The starting design is a 70-residue minibinder that lays two helices against a DUF1877 family protein from Oceanospirillales.

Target sequence: MDVRTRYLVASPTEIDDIVENPHQPERWPGFACLDLDLEKLVDLLALCREEALSEALIRAFEVHHQASVQGPWLIELPADLCGALQALDEAERQALADRWSRSESFAGAPWREADLAMAITHLGALAKIASERGAVLMLHQGVEGDPVVIG

Starting binder sequence: SRRQIRSVLRQALRVYFERRANSDIPPDERQEVEFRIEDEDGNEVAVIRRRMTRGQILQQILYLYNELYR

Predicted starting complex, target first:
């Protein structure tokens, strides 16, 4: 199932504006792609922190808005992930892409290493813009399938 | 209740990490999951069964964290 994913630079004070007017790329620098979802970012964070996957890594991502349990979701990436990605040179991005491509989140639908290196480059560029603006990097993720609703 | 949310969250975390450790289950494969709901005395009052992918379980984990911190 293809999950629509969009990454954007924004302030936490802009959440309502993003939700109401999501397709304004001139306001929020960003990019979009398919299937670059939260689990892949959790694996990327684990690589950057040199840690095994854990509940603590999942909890590092903050939800700012969810329209329903099915989504869409607006999720803030952890500041240390953004810091790590913006600090990489091209050789380091390629090495990270190689390791990331072998993460469990890609097991059923592998990505080309070059596509992951490009994703890292885009995320790093957005992270730099976010730092310059005192803003954060957000993932806007659409819902695919039927999540369980509790309560 | 917040206690019920915490209980389901622990169950979802357990299922997520179990599935991730099982090399025979692809991330996109739906499998049945079971969440047990208890009352304040610890008595089981409901069982929720759904077919979910690993990604859907992860989304539920974040949803439940959001409910706890509202």
């Amino acid at each position: 199932m293809d999950v629509r994913t969009r990454y954007l630079v924004a302030s936490p004070t802009e959440i309502d504006d993003i939700v109401e007017n999501p397709h304004q790329p001139e306001r929020w620098p960003g990019f979009a792609c398919l299937d670059l979802d939260l689990e892949k970012l959790v694996d990327l964070l684990a690589l950057c922190r040199e840690e095994a996957l854990s509940e603590a890594l999942i909890r590092a991502f903050e939800v700012h808005h969810q329209a329903s349990v099915q989504g869409p979701w607006l999720i803030e990436l952890p500041a240390d992930l953004c810091g790590a990605l913006q600090a990489l040179d091209e050789a380091e991005r390629q090495a990270l892409a190689d390791r990331w491509s072998r993460s469990e989140s890609f097991a059923g639908a592998p990505w080309r290493e070059a596509d992951l290196a490009m994703a890292i480059t885009h995320l790093g560029a957005l992270a730099k813009i976010a730092s310059e603006r005192g803003a954060v990097l957000m993932l806007h993720q659409g819902v695919e399938g039927d999540p369980v609703v509790i309560g | 209740s917040r206690r019920q949310i915490r209980s389901v969250l622990r169950q979802a975390l357990r299922v997520y990490f179990e599935r991730r450790a099982n090399s025979d289950i692809p991330p996109d494969e739906r499998q049945e999951v079971e969440f047990r709901i208890e009352d304040e005395d610890g008595n089981e009052v409901a069982v929720i069964r759904r077919r979910m992918t690993r990604g859907q379980i992860l989304q539920q984990i974040l949803y439940l964290y959001n409910e706890l911190y509202r």

From the binder's first helix, Arg20 forms salt bridges with target Glu39 and Asp43, Tyr16 hydrogen-bonds to Glu39, and Phe17 rests on target Leu53 and Ser54. From the second helix, Arg54 pairs with target Glu39 and Glu104, while Leu58 and Leu62 cover a nonpolar patch made of target Leu38, Ile58, Val63 and Trp73. The binder also touches the target's C-terminal tail. All structures and effects described here are computed predictions, judged at the interface, rather than measurements. Each trial is made on the best design so far, called the baseline.

The first trial is L62F/Y65D/N66H. Binder Leu62 sits on the nonpolar patch, Tyr65 hydrogen-bonds to target Glu55 and leans on Arg59, and Asn66 grazes target Val63 and Gln66. Once these replacements are made, the binder is predicted to grip far more loosely than the baseline. It has no reliable pose, so the loss cannot be traced to any one contact.

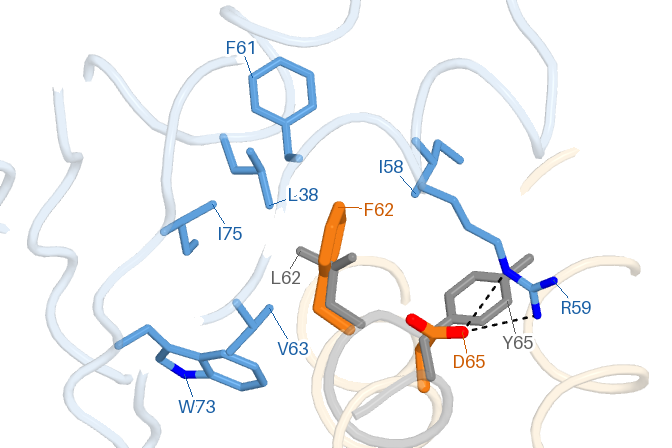
L62F/Y65D near target Leu38, Arg59, Val63 and Trp73, with old side chains gray, new ones orange and target residues blue. Throughout, dashed lines are the polar contacts of just the one model drawn; some don't hold up in repeat predictions, and the text doesn't count them.

In Y16F/R30G/L58V, binder Tyr16 and Leu58 both start against target Glu39 and Ile58, and loop residue Arg30 brushes target Met1. The prediction classes this mutant as affinity-reducing. Phe16 loses the hydrogen bond but adds target Leu53, Gly30 makes no lasting contact, and Val58 no longer reaches target Ile58. The shorter valine may cover the patch less well.

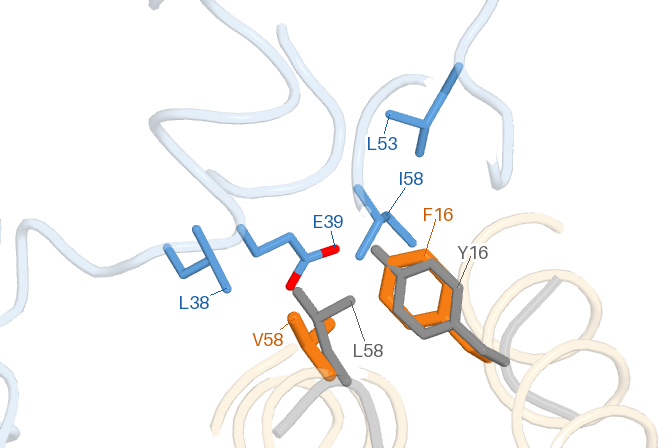
Y16F/L58V with target Leu38, Glu39, Leu53 and Ile58.

V8L/R30P/Y65K alters binder Val8, which touches Ile150 in the target's tail, along with Arg30 near target Met1 and Tyr65 on target Glu55 and Arg59. Introducing it is expected to lower binding. Lys65 keeps only Arg59, Leu8 and Pro30 hold no steady contact, and binder Pro27 leaves target Ala107. Several small losses probably add up.

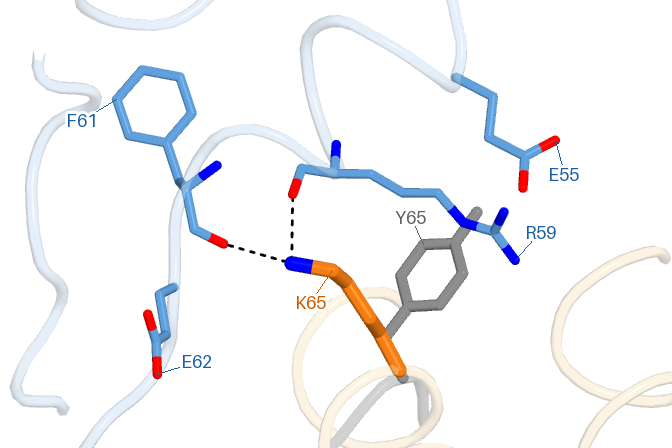
Y65K with target Glu55, Arg59, Phe61 and Glu62.

Y16F alone removes the hydroxyl through which binder Tyr16 bonds to target Glu39. The modelled grip is tighter, and this design becomes the baseline. The ring still lies on target Glu39 and Ile58, while binder Arg54 loses its salt bridge to target Glu104. These contacts do not explain the gain, though a partly buried hydroxyl can cost more in lost hydration than its bond repays. The second trial's loss now points to R30G, L58V or both.

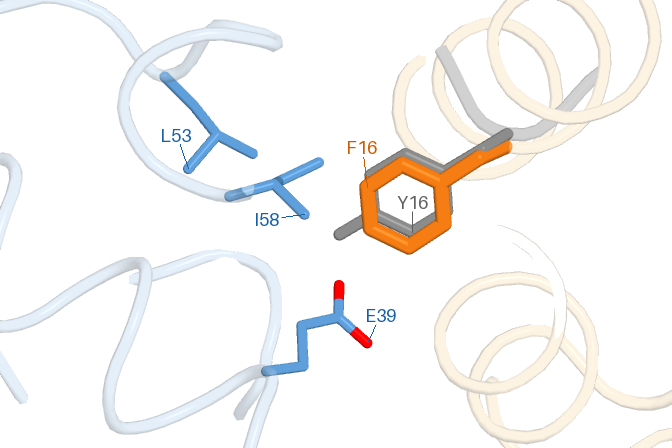
Y16F with target Glu39, Leu53 and Ile58.

R6E/V8L/G55N changes three helical binder residues that have no steady target contact in this baseline. It is computed to be affinity-neutral and is not kept. Leu8 reaches target Ile150 and Asn55 hydrogen-bonds to target Glu144, which suggests that extra contacts near the tail are worth little.

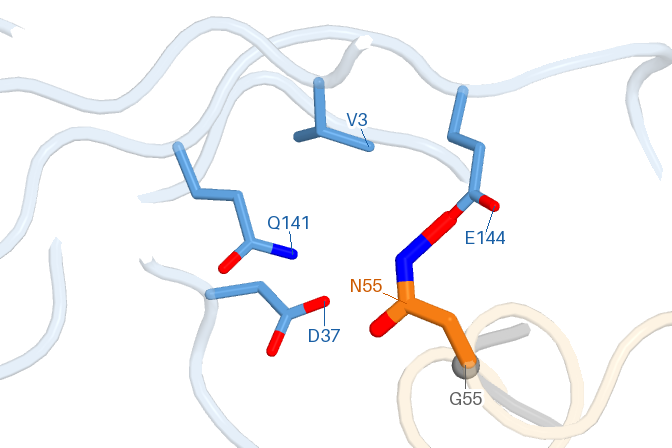
G55N with target Val3, Asp37, Gln141 and Glu144.

R20Q/L58G/Y65T replaces the binder's arginine between target Glu39 and Asp43, a leucine on the nonpolar patch and the tyrosine on target Glu55. Predicted binding falls sharply, and no dependable pose emerges. Glutamine lacks the charge for salt bridges, and glycine both removes packing and weakens helices, so either could be responsible.

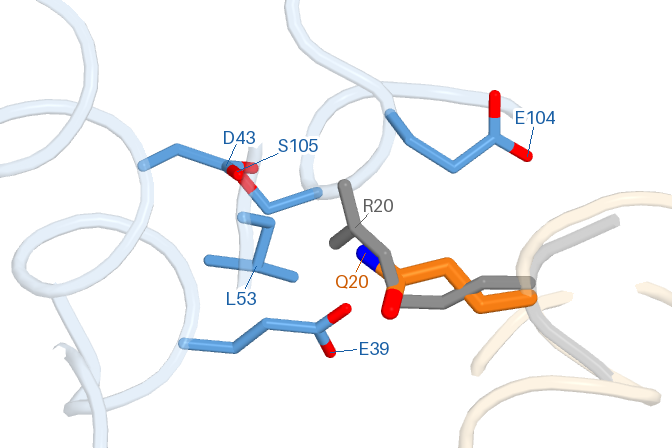
R20Q laid onto the baseline pose, with target Glu39, Asp43 and Glu104.

In F16I/Q60L/I61V, binder Phe16 starts on target Glu39 and Ile58, while Gln60 and Ile61 only skim target Val69 and Ile58, respectively. The binder is expected to hold much more loosely and cannot be placed with confidence. A β-branched isoleucine may be a poor substitute for the flat ring, although its effect is not isolated.

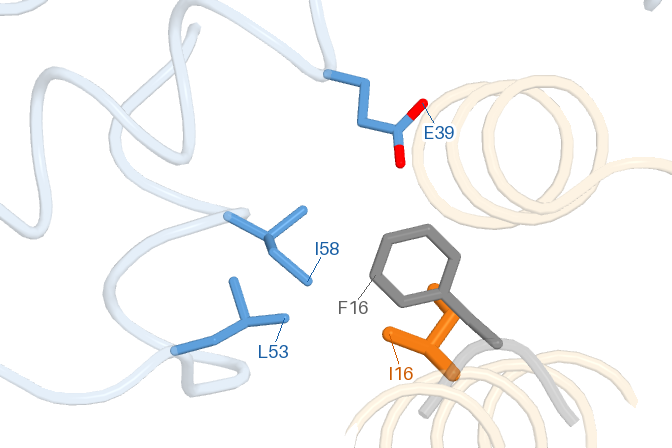
F16I with target Glu39, Leu53 and Ile58.

L62M exchanges the binder leucine on target Leu38, Val63 and Trp73 for a longer, unbranched side chain. The predicted classification is affinity-neutral, and the baseline stands. Met62 keeps those partners and adds target Phe61, so the patch appears to accept either aliphatic shape.

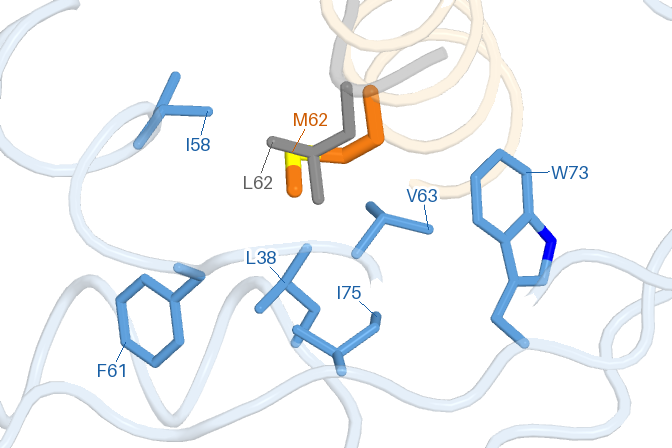
L62M with target Leu38, Phe61, Val63 and Trp73.

R20Y/R54D/Y65D replaces both binder arginines that pair with target Glu39, and the tyrosine beside target Glu55. Introducing it is predicted to lower binding greatly, leaving no trustworthy pose. The likely reason is electrostatic: the binder sheds positive charges and presents new carboxylates to an acidic surface.

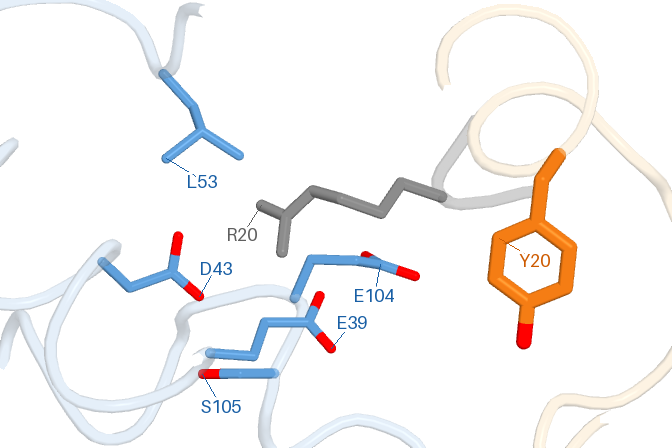
R20Y laid onto the baseline pose, with target Glu39, Asp43 and Glu104.

R54K keeps the charge of binder Arg54, which pairs with target Glu39 and hydrogen-bonds to the backbone of Glu104. Once it is made, the computed grip is looser than the baseline's. Lys54 retains the salt bridge but not the backbone bond. Charge alone seems insufficient here, and arginine's broad guanidinium group can serve both partners at once.

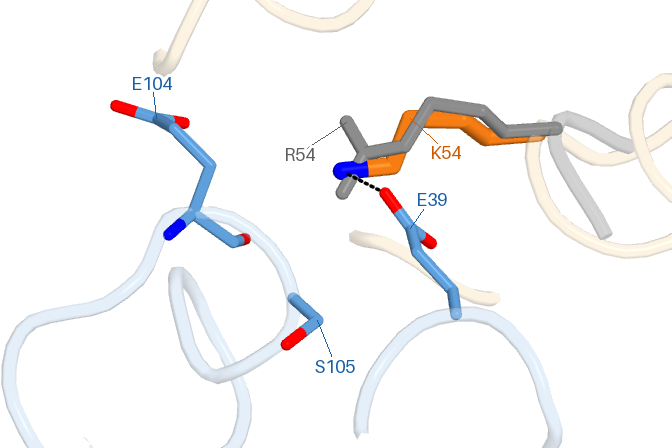
R54K with target Glu39, Glu104 and Ser105.

V15E/P26L/L62M changes binder Leu62 on the patch together with Val15 and Pro26, neither of which steadily touches the target. This mutant is predicted to be affinity-enhancing, and all three replacements are carried forward. Leu26 reaches from its loop to target Ala107 and Gly108, Met62 lies on target Leu38, Phe61 and Val63, and Glu15 stays clear. Since L62M alone is neutral, the new loop contact is a plausible source of the gain, though Glu15 or the combination may contribute.

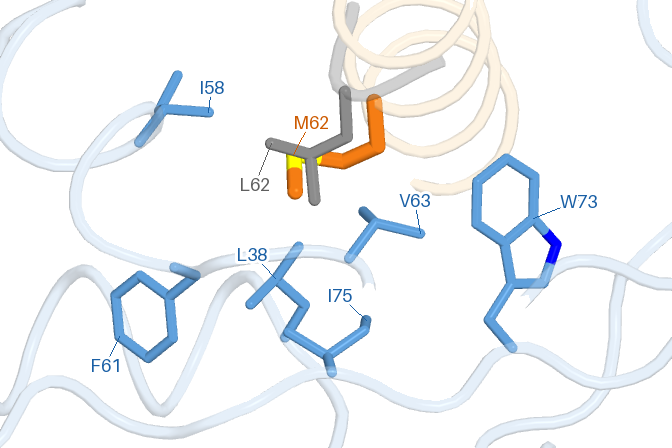
L62M with target Leu38, Ile58, Phe61 and Val63.

L13W/R20I/Y69F involves binder Leu13 on target Glu55, the salt-bridging Arg20, and Tyr69 at the edge of target Arg59. Introducing it lowers modelled binding steeply, and the pose becomes uncertain. Isoleucine cannot pair with target Glu39 and Asp43, which may explain the loss, as may tryptophan's bulk.

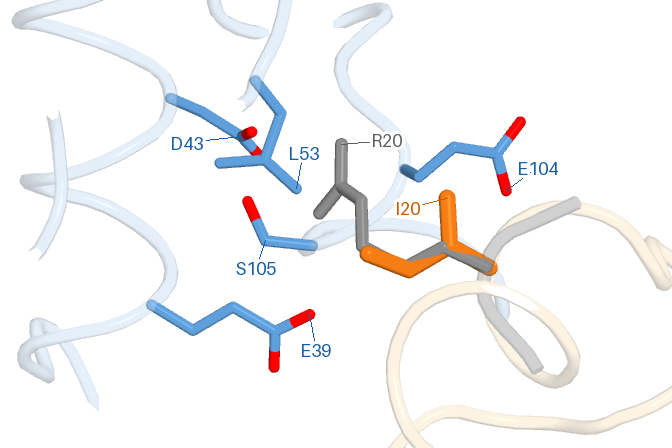
R20I with target Glu39, Asp43 and Leu53.

I5V/R20N/R30L again changes binder Arg20, with Ile5 on target Ile150 and Arg30, now without a steady partner. The predicted grip is far looser, with no settled pose. Asparagine is polar but short and neutral. Every Arg20 replacement so far accompanies a large loss, which implicates its salt bridges even though none is tested alone.

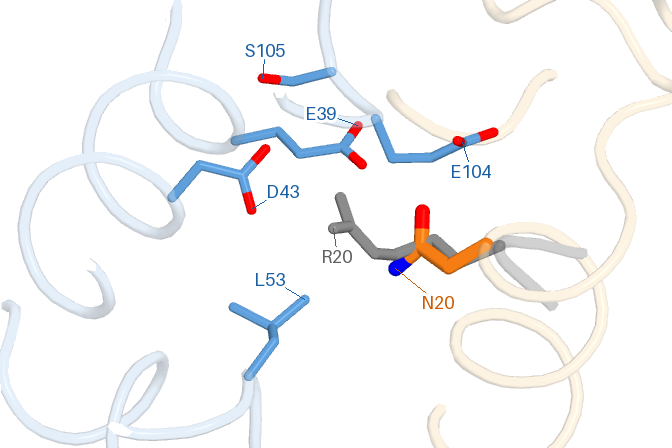
R20N laid onto the baseline pose, with target Glu39, Asp43 and Glu104.

In L26Y/Q59E/M62F, binder Leu26 starts on target Ala107 and Gly108, Gln59 bonds to the backbone of target Gly142, and Met62 occupies the patch. The mutant is computed to be strongly affinity-reducing and lacks a reliable pose. Phe62 also features in the first trial's loss, hinting that a rigid ring fits this patch poorly.

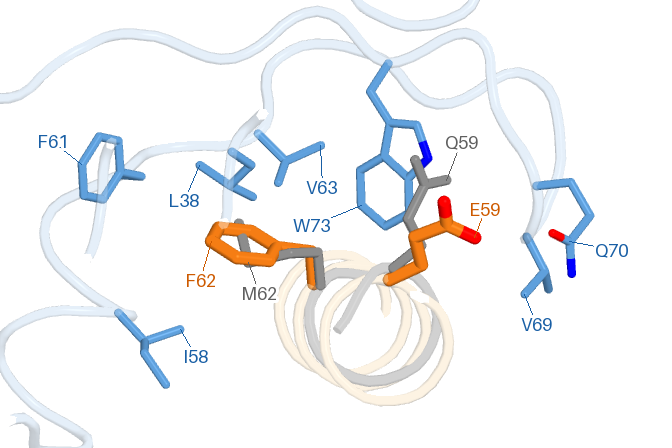
Q59E/M62F with target Leu38, Phe61, Val63, Gln70 and Trp73.

F17T/M62L/Y65D changes binder Phe17, spread across target Leu53, Ser54, Glu55 and Ile58, along with Met62 on the patch and Tyr65 on target Glu55 and Arg59. Binding is expected to drop greatly. Thr17 loses steady contact and binder Leu26 leaves its target loop, although Leu62 stays on the patch and Asp65 forms a salt bridge with Arg59. That bridge apparently cannot make up for the lost packing.

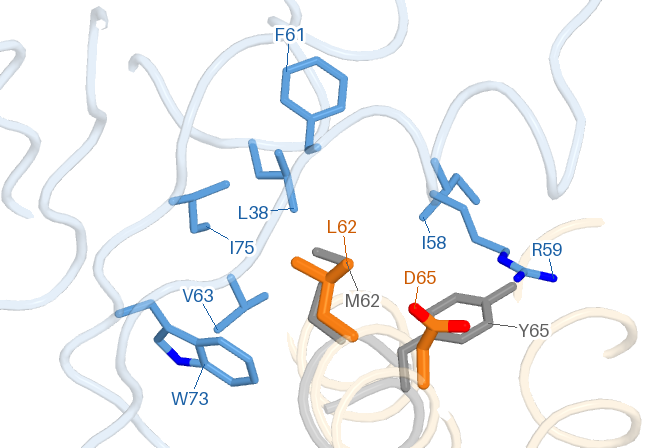
M62L/Y65D with target Leu38, Ile58, Arg59 and Val63.

D24A/L26P/Y65F alters binder Asp24, which has no steady partner, Leu26 on target Ala107 and Gly108, and Tyr65, bonded to target Glu55. The binder is predicted to grip more loosely. Phe65 lies against target Glu55, Ile58 and Arg59 without the hydrogen bond, and neither Ala24 nor Pro26 holds a contact. The result fits a useful role for Leu26, but the missing hydroxyl may also matter.

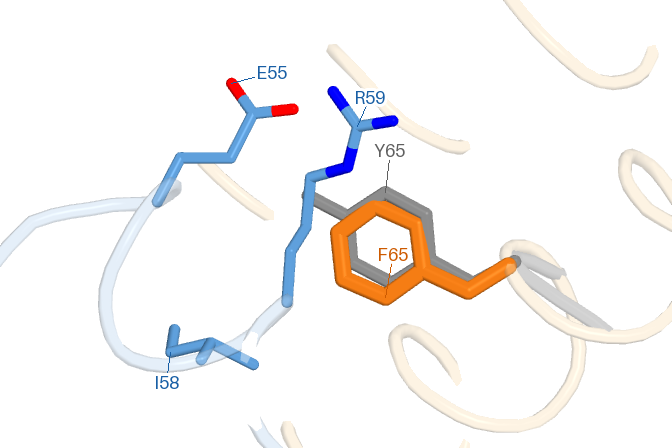
Y65F with target Glu55, Ile58 and Arg59.

F17M/R30K/Q60F replaces binder Phe17 on the surface around target Leu53, the unengaged Arg30, and Gln60, which bonds to the backbone of target Val148. The prediction is affinity-neutral, so the baseline stays. Met17 keeps target Leu53 and Ser54, while Phe60 gives up the tail and just grazes target Val69. Methionine seems to preserve enough of the packing that threonine loses.

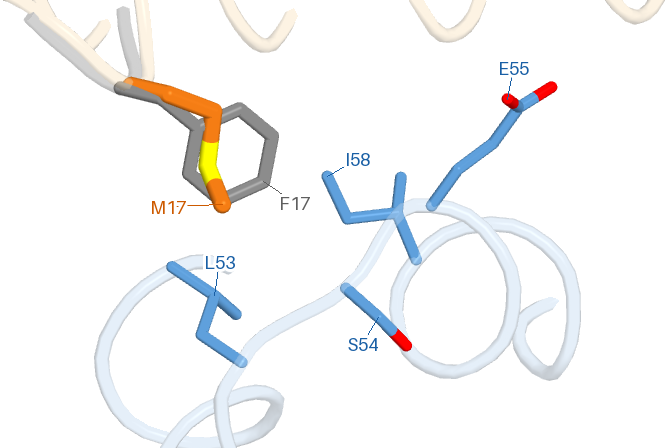
F17M with target Leu53, Ser54, Glu55 and Ile58.

In I48V/Q56E/Y65A, binder strand residue Ile48 starts on target Val148, Gln56 bonds to the backbone of target Glu144, and Tyr65 meets target Glu55 and Arg59. Introducing these replacements raises predicted binding, and they are kept. The pose shifts: Val48 leaves the tail, Glu56 settles on target Val69, Gln70 and Trp73, and Ala65 touches Arg59. Binder Gln59 gains a hydrogen bond to target Gln66, and binder Asp28 one to the backbone of target Met1, while Leu26 loses target Ala107. The gain may come from this reseating as a whole, and no single replacement can be credited.

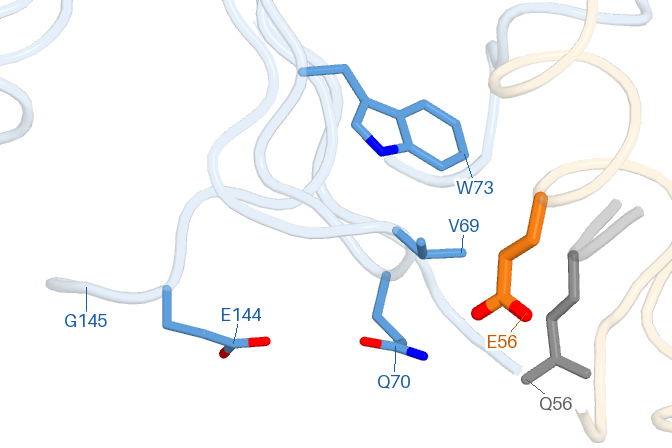
Q56E with target Val69, Gln70, Trp73 and Glu144.

This design, V15E/Y16F/P26L/I48V/Q56E/L62M/Y65A, is the best overall and is predicted to bind far better than the start, with a confidently modelled interface.

Final binder sequence: SRRQIRSVLRQALREFFERRANSDILPDERQEVEFRIEDEDGNEVAVVRRRMTRGEILQQIMYLANELYR

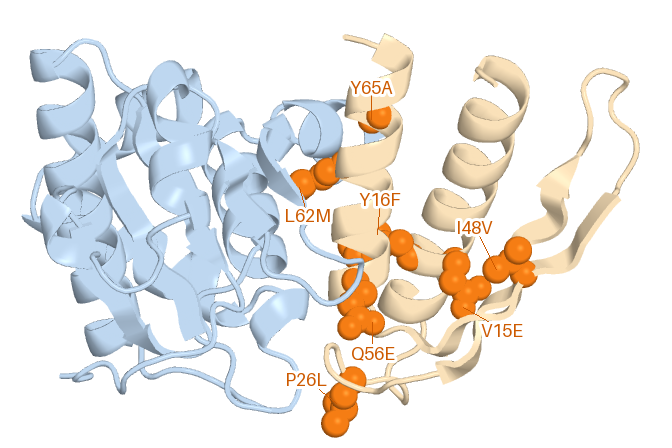
The final complex, with the target pale blue, the binder pale orange and side chains that differ from the start as orange spheres.

The predictions favor a binder that meets the target's acidic cluster of Glu39, Asp43 and Glu104 with arginines at positions 20 and 54, and covers the adjacent surface with nonpolar side chains. On the binder, that means phenylalanine rather than tyrosine at 16, phenylalanine or methionine at 17, leucine at 58, and methionine or leucine at 62. Leu26 and Glu56 belong to favored combinations, and binder Gln59 and Gln60 supply hydrogen bonds to target Gln66. Contacts with the target's tail appear dispensable, and binder position 65 can be as small as alanine in the shifted pose.

The predictions most directly disfavor lysine at binder position 54. With less certainty, because these replacements come in groups, they also argue against removing the charge at 20, placing aspartate at 54 or 65, shortening 58, using β-branched residues at 16 or 17, and putting phenylalanine at 62.